Q: How does a nanobody grip a site where oily and charged side chains mingle across helices and loops? The target is an HTH gntR-type domain-containing protein from Micromonosporaceae.

Target sequence: MESTSACEGFRVGYRGPLWRSIREDLRHKISVGTYPPGTKIPSTRELADHYETSPVTVRRAIDTMIELGELVGRQGIGVFVPGADESSPR

Starting nanobody: QVQLQESGGGLVQAGGSLRLSCAKSGRGSILYIMGWFRQAPGKEREFVAAINLFGGSTNYADSVKGRFTILRDKGMNTAYLQMNSLEPEDTAVYYCAALRYDNPDPNKFDFWGQGTQVTVSS

Predicted starting complex, target first:
Amino acid sequence: MESTSACEGFRVGYRGPLWRSIREDLRHKISVGTYPPGTKIPSTRELADHYETSPVTVRRAIDTMIELGELVGRQGIGVFVPGADESSPR
Amino acid sequence: QVQLQESGGGLVQAGGSLRLSCAKSGRGSILYIMGWFRQAPGKEREFVAAINLFGGSTNYADSVKGRFTILRDKGMNTAYLQMNSLEPEDTAVYYCAALRYDNPDPNKFDFWGQGTQVTVSS
């Protein structure tokens, strides 16, 4: 029986709840410039479709990132990546 | 149902480059890892590269480190394998594969493409 080593070097045990994995992926996309500083990220509904999950799961990831100052909510407009001078939560 | 389809294979001279693509279609399973395996005639299928779809970490077989790069699109739908400095020993059928998020056995990939031939001539 052939075993693959593809997961060697990944965390292969507990993956955690999906909202944490989504948060990790959003952090990555911000770090590599997929979501540039000062720009709006996709809506909760768009992200839920993207990750094939519920808006509640996505919102949980986003809300924790807003609390940590990694994202900025602007009422009625959307959720944004902080600009260079917006790195701290208010 | 998730399906995977490879493209980009072909014939290239040693030292050349190719980029393989793997397109995911269908829904019903959240994917955790997308990766590439290869099988040369008379040899066992071997791991080439993988990317975690959450957070973007990568893993490579020692034989391809520094020459191959696995990439993904902005979404969860496409993985790429950029193959540079190709050698005749890289000649194989290349398979895209994916592991489901909720698969309890992370060493048994759930979905496989049909394979695409890469031939590196000297």

A: It has to cover nonpolar surface while leaving polar groups with partners or water. All structures and effects here come from computation, not experiment. Numbering is sequential along each chain, and each mutant is built on and compared with the template, the best design so far.

Q: What does tyrosine in place of Asn59, in CDR2, do?

A: Predicted affinity stays about the same. Asparagine's hydrogen bonds to the target backbone at Ala6 and Glu8 disappear, but tyrosine still touches target Phe10. The binder shifts, and new nonpolar contacts may compensate.

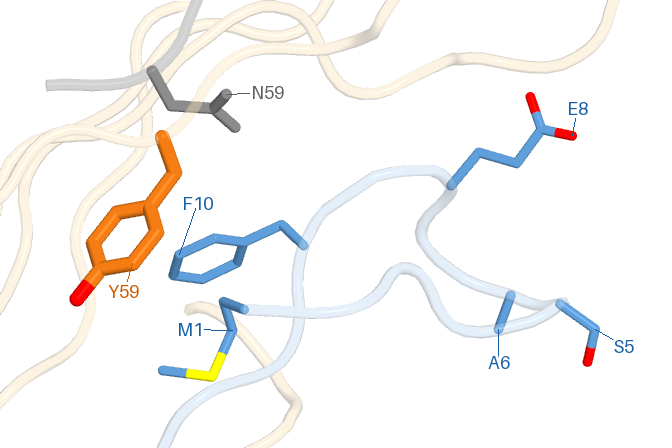
Tyrosine (orange) in place of Asn59 (gray), with target Ala6, Glu8 and Phe10 (blue). Here and below, any dashes link polar atoms that lie close in one sampled model; some don't hold up in repeat predictions, and the text doesn't count them.

Q: And arginine in place of Gly28, in CDR1?

A: There is no real change in predicted affinity. The new arginine rests against target Glu52, which glycine only grazes. Meanwhile binder Arg27 loses that residue and its salt bridge to target Asp49, suggesting an even trade.

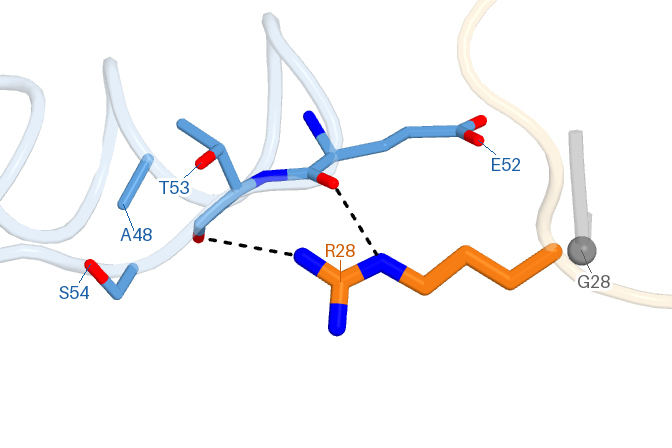
Arginine in place of Gly28, with target Ala48 and Glu52.

Q: Tyrosine in place of Phe54 in CDR2, with tryptophan in place of Tyr101 in CDR3?

A: Predicted affinity decreases sharply. In the template, Phe54 nestles among target Leu18, Ser21, Ile22, Asp25 and Tyr51, while Tyr101 hydrogen-bonds to target Arg15, Gly16 and Ser21. Larger side chains may not fit, but the mutant cannot be placed reliably, and neither edit can be singled out.

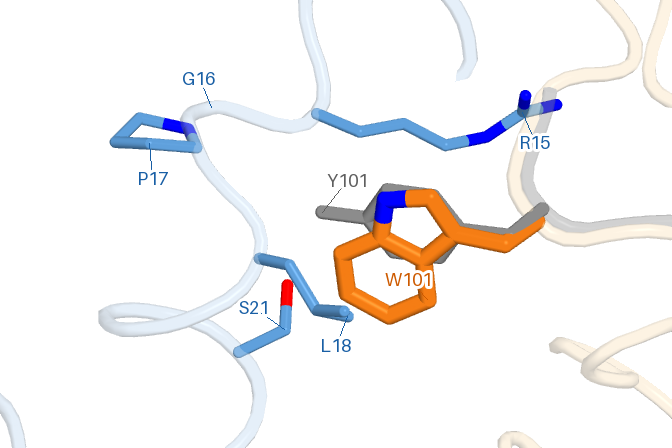
Tryptophan in place of Tyr101, overlaid on the template's pose, with target Arg15, Leu18 and Ser21.

Q: What about histidine in place of Ser29 and lysine in place of Tyr32, both in CDR1?

A: Together they decrease predicted affinity. Position 29 still only brushes target Glu52. Tyr32 lies against target Arg15, whereas lysine, despite bonding to the backbone of target Tyr14, brings a positive charge near that arginine. Repulsion may contribute, and binder Tyr101 also loses its hold there.

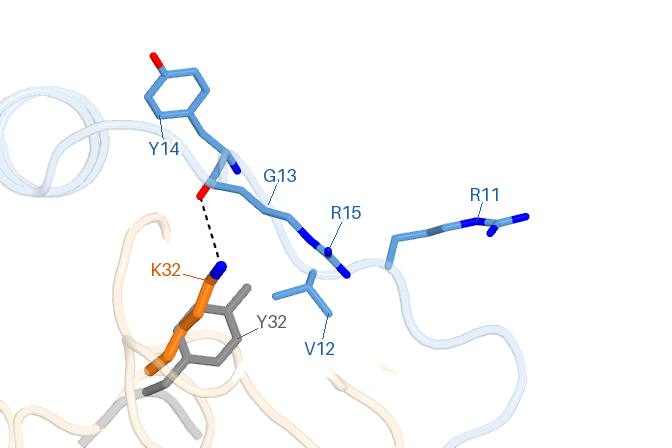
Lysine in place of Tyr32, with target Tyr14 and Arg15.

Q: Glycine in place of both Ser57 in CDR2 and Tyr101?

A: Predicted affinity decreases greatly, and no dependable pose emerges. The edits remove serine's contact with target Phe10 and the ring covering target Arg15, Leu18 and Ser21. Lost packing and looser loops could both matter.

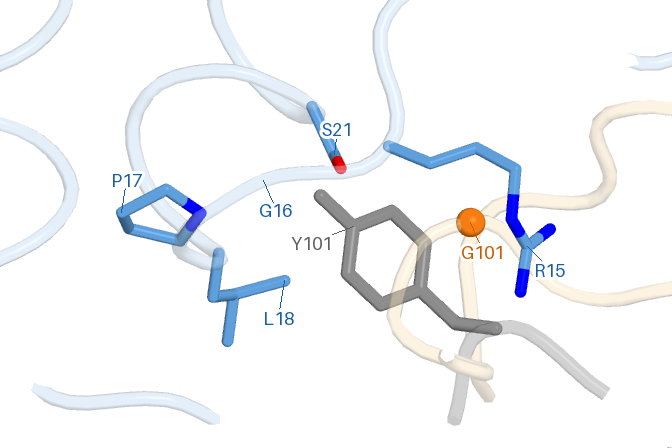
Glycine in place of Tyr101, with target Arg15, Leu18 and Ser21.

Q: Lysine in place of Leu53 and histidine in place of Phe54, in CDR2?

A: The decrease in predicted affinity is large. Leu53 hardly reaches target Asp25, while Phe54 is well surrounded. A more polar ring may suit that partly oily patch poorly, though the pose is uncertain and the lysine could share the blame.

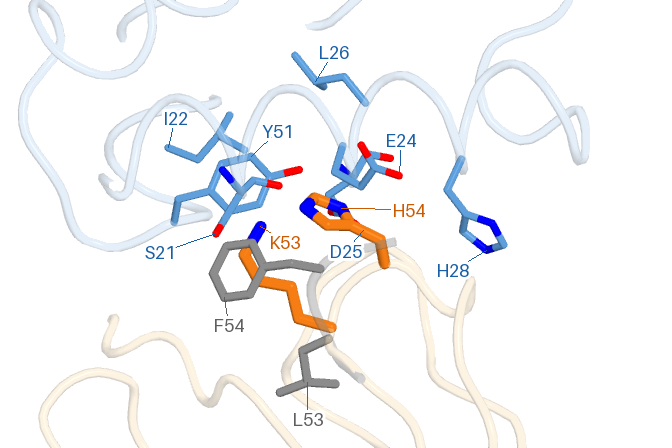
Lysine and histidine in place of Leu53 and Phe54, overlaid on the template's pose, with target Ile22, Asp25 and Tyr51.

Q: Tyrosine in place of Ile30 and tryptophan in place of Tyr32, in CDR1?

A: Predicted affinity decreases steeply. The new rings meet target Glu52 and Arg15 respectively, but the binder shifts, perhaps to accommodate their bulk. It loses the hydrogen bond from position 32 to target Arg11 and the salt bridge to target Asp49.

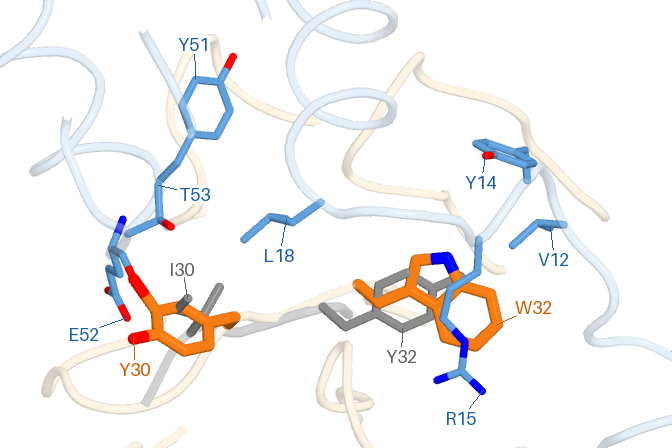
Tyrosine and tryptophan in place of Ile30 and Tyr32, with target Arg15 and Glu52.

Q: How about tyrosine in place of Arg27, in CDR1, with arginine in place of Phe54?

A: This pair strongly decreases predicted affinity. It removes the charge paired with target Asp49 and introduces one where the template meets target Leu18 and Ile22. Either could hurt, but there is no trustworthy pose to check.

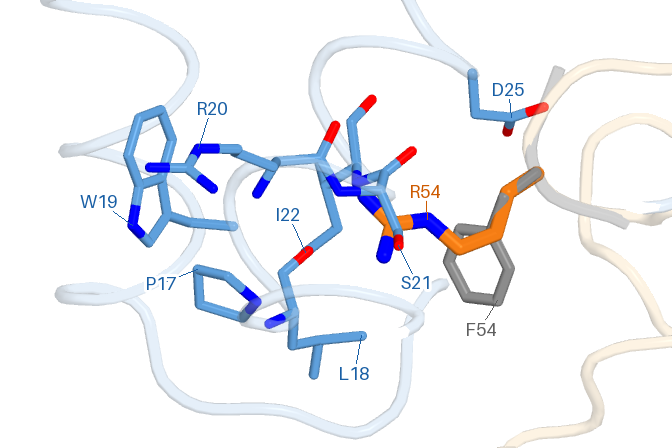
Arginine in place of Phe54, overlaid on the template's pose, with target Leu18, Ile22 and Asp25.

Q: Aspartate in place of Gly55, in CDR2?

A: Predicted affinity decreases by a wide margin. Glycine's backbone hydrogen-bonds to target Asp25 and His28. The mutant's placement is unresolved, but an acidic side chain here would plausibly crowd the site and repel the target's aspartate.

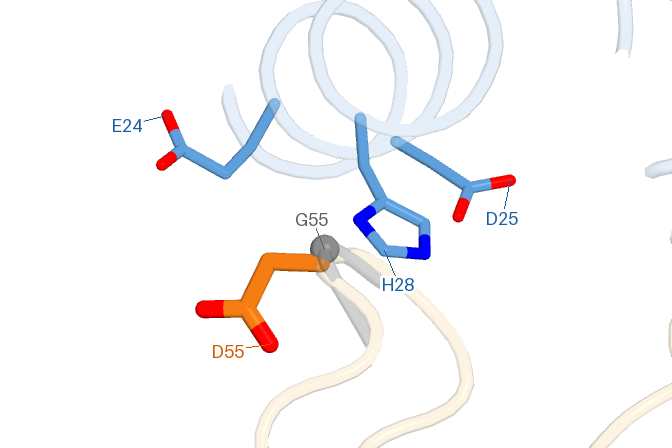
Aspartate in place of Gly55, overlaid on the template's pose, with target Glu24, Asp25 and His28.

Q: Glutamine in place of Tyr101?

A: Predicted affinity decreases. Glutamine keeps the hydrogen bonds to target Gly16 and Ser21 and still touches target Leu18, but lets go of target Arg15. The ring's broad face apparently supplies something those bonds cannot.

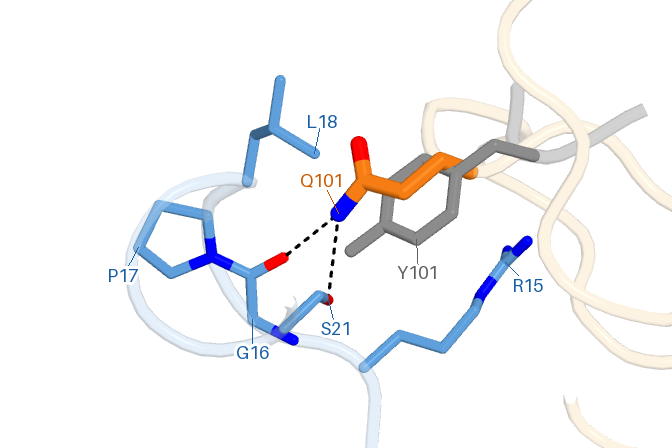
Glutamine in place of Tyr101, with target Arg15, Gly16 and Ser21.

Q: And lysine in place of Phe54?

A: That decreases predicted affinity. In a shifted pose, lysine forms a hydrogen bond with target Ser21 and a salt bridge with target Glu24. These seem not to repay the lost ring packing and the broken bond between binder Gly55 and target Asp25.

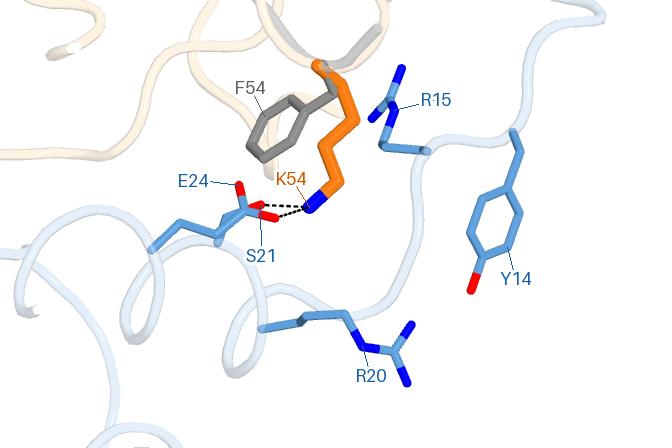
Lysine in place of Phe54, the template overlaid on the new pose, with target Ser21 and Glu24.

Q: Tyrosine in place of Ile33 in CDR1, plus glutamine in place of Gly56 in CDR2?

A: Predicted affinity holds roughly level. Tyrosine reaches target Val12 as well as Phe10, and glutamine hydrogen-bonds to target His28. Losses elsewhere, including binder Tyr32's bond to target Arg11, may cancel these gains. The template is still the starting nanobody.

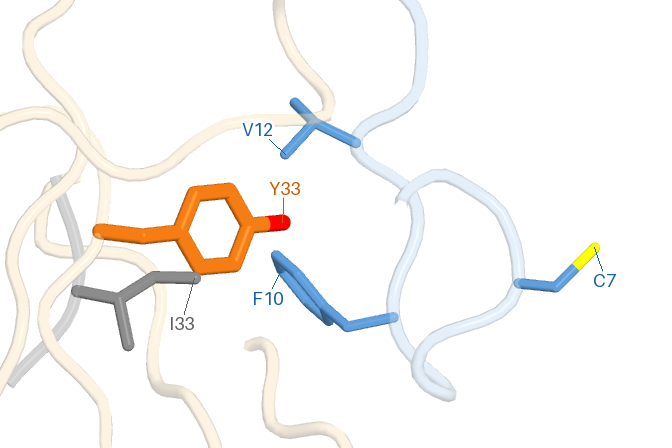
Tyrosine in place of Ile33, with target Phe10 and Val12.

Q: Valine in place of Asn52, in CDR2?

A: Predicted affinity increases, and this mutant becomes the template. Both side chains touch target Phe10, but nonpolar valine probably suits the ring better than an amide, which is costly to strip of water. Binder Asn107 also gains a hydrogen bond to target Ser5, while the one to target Arg11 goes.

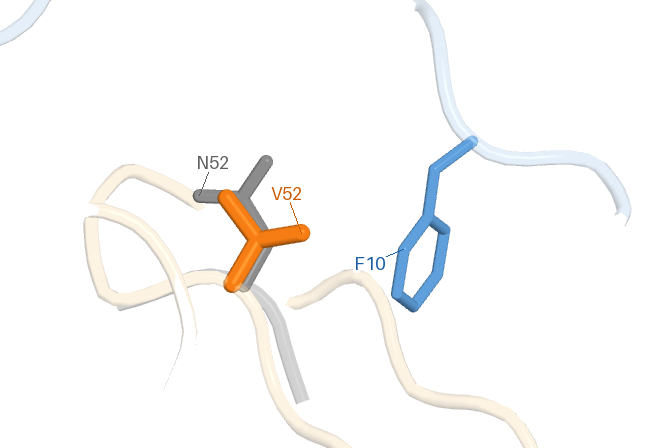
Valine in place of Asn52, with target Phe10.

Q: Arginine in place of Thr58 in CDR2, with glutamine in place of Asn103 in CDR3?

A: The pair increases predicted affinity, so both edits join Val52 in the template. Position 58 still only skims target Phe10, position 103 keeps its backbone hydrogen bond to target Arg15, and the bond to target Ser5 disappears. These contacts do not explain the gain.

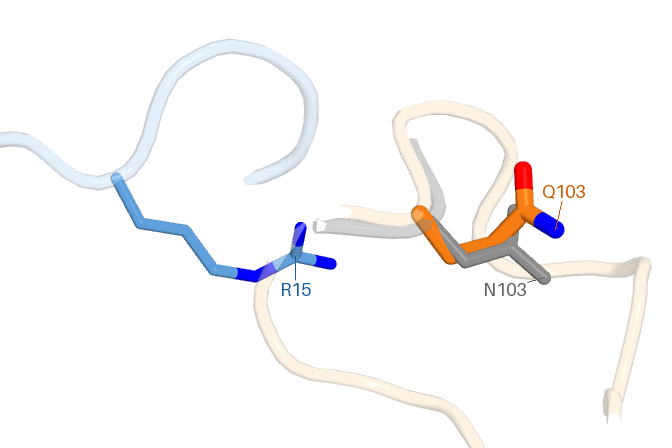
Glutamine in place of Asn103, with target Arg15.

Q: Asparagine in place of Arg27 and aspartate in place of Ser29?

A: A large decrease in predicted affinity follows. Arg27 leans on target Glu52, whereas asparagine finds no lasting partner, and position 29 stays at the fringe. Both edits make CDR1 more negative, which probably sits badly beside that glutamate.

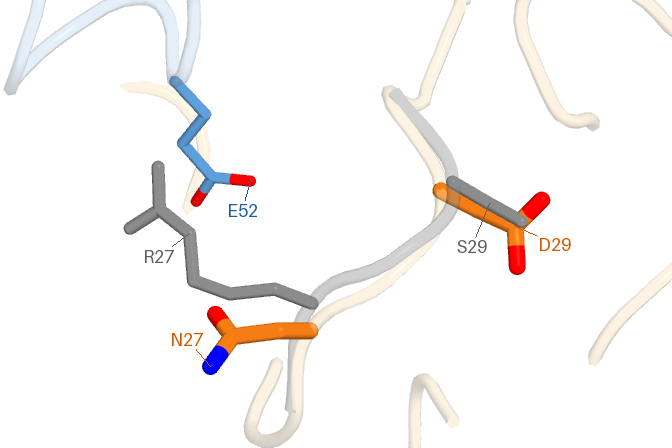
Asparagine and aspartate in place of Arg27 and Ser29, with target Glu52.

Q: Leucine in place of Phe54?

A: Predicted affinity decreases sharply. Leucine retains target Ser21, Asp25 and Tyr51 but misses Leu18 and Ile22, suggesting that the ring's shape and reach matter beyond oiliness alone.

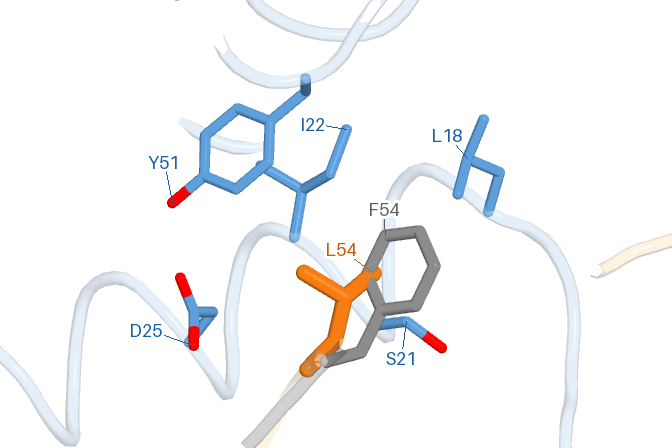
Leucine in place of Phe54, with target Leu18, Ile22 and Tyr51.

Q: Which design comes out best?

A: The one with valine in place of Asn52, arginine in place of Thr58 and glutamine in place of Asn103. Predicted affinity increases greatly over the start, though confidence in the modelled interface is moderate.

Its sequence: QVQLQESGGGLVQAGGSLRLSCAKSGRGSILYIMGWFRQAPGKEREFVAAIVLFGGSRNYADSVKGRFTILRDKGMNTAYLQMNSLEPEDTAVYYCAALRYDQPDPNKFDFWGQGTQVTVSS

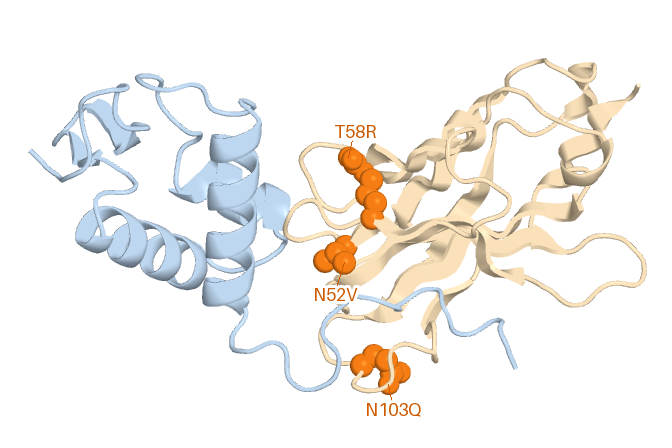
The final complex, target pale blue and binder pale orange, with changed side chains as orange spheres.

Q: What does this target want from a binder?

A: The predictions favor two aromatic anchors on the binder: Phe54 against the target's helical patch around Leu18, Ile22 and Tyr51, and Tyr101 combining packing with hydrogen bonds near target Arg15 and Ser21. They also favor tiny Gly55 beside target Asp25, nonpolar Val52 against target Phe10, and Tyr32 on target Arg15. Binder Arg58 and Gln103 are supported only as a pair.

They disfavor replacing either anchor, even with a similar residue, and adding negative charge near target Asp25. Paired edits also warn against a bulkier CDR1 at positions 30 and 32, a more negative loop near target Glu52, and positive charge beside target Arg15. Extra contacts alone do not guarantee higher predicted affinity.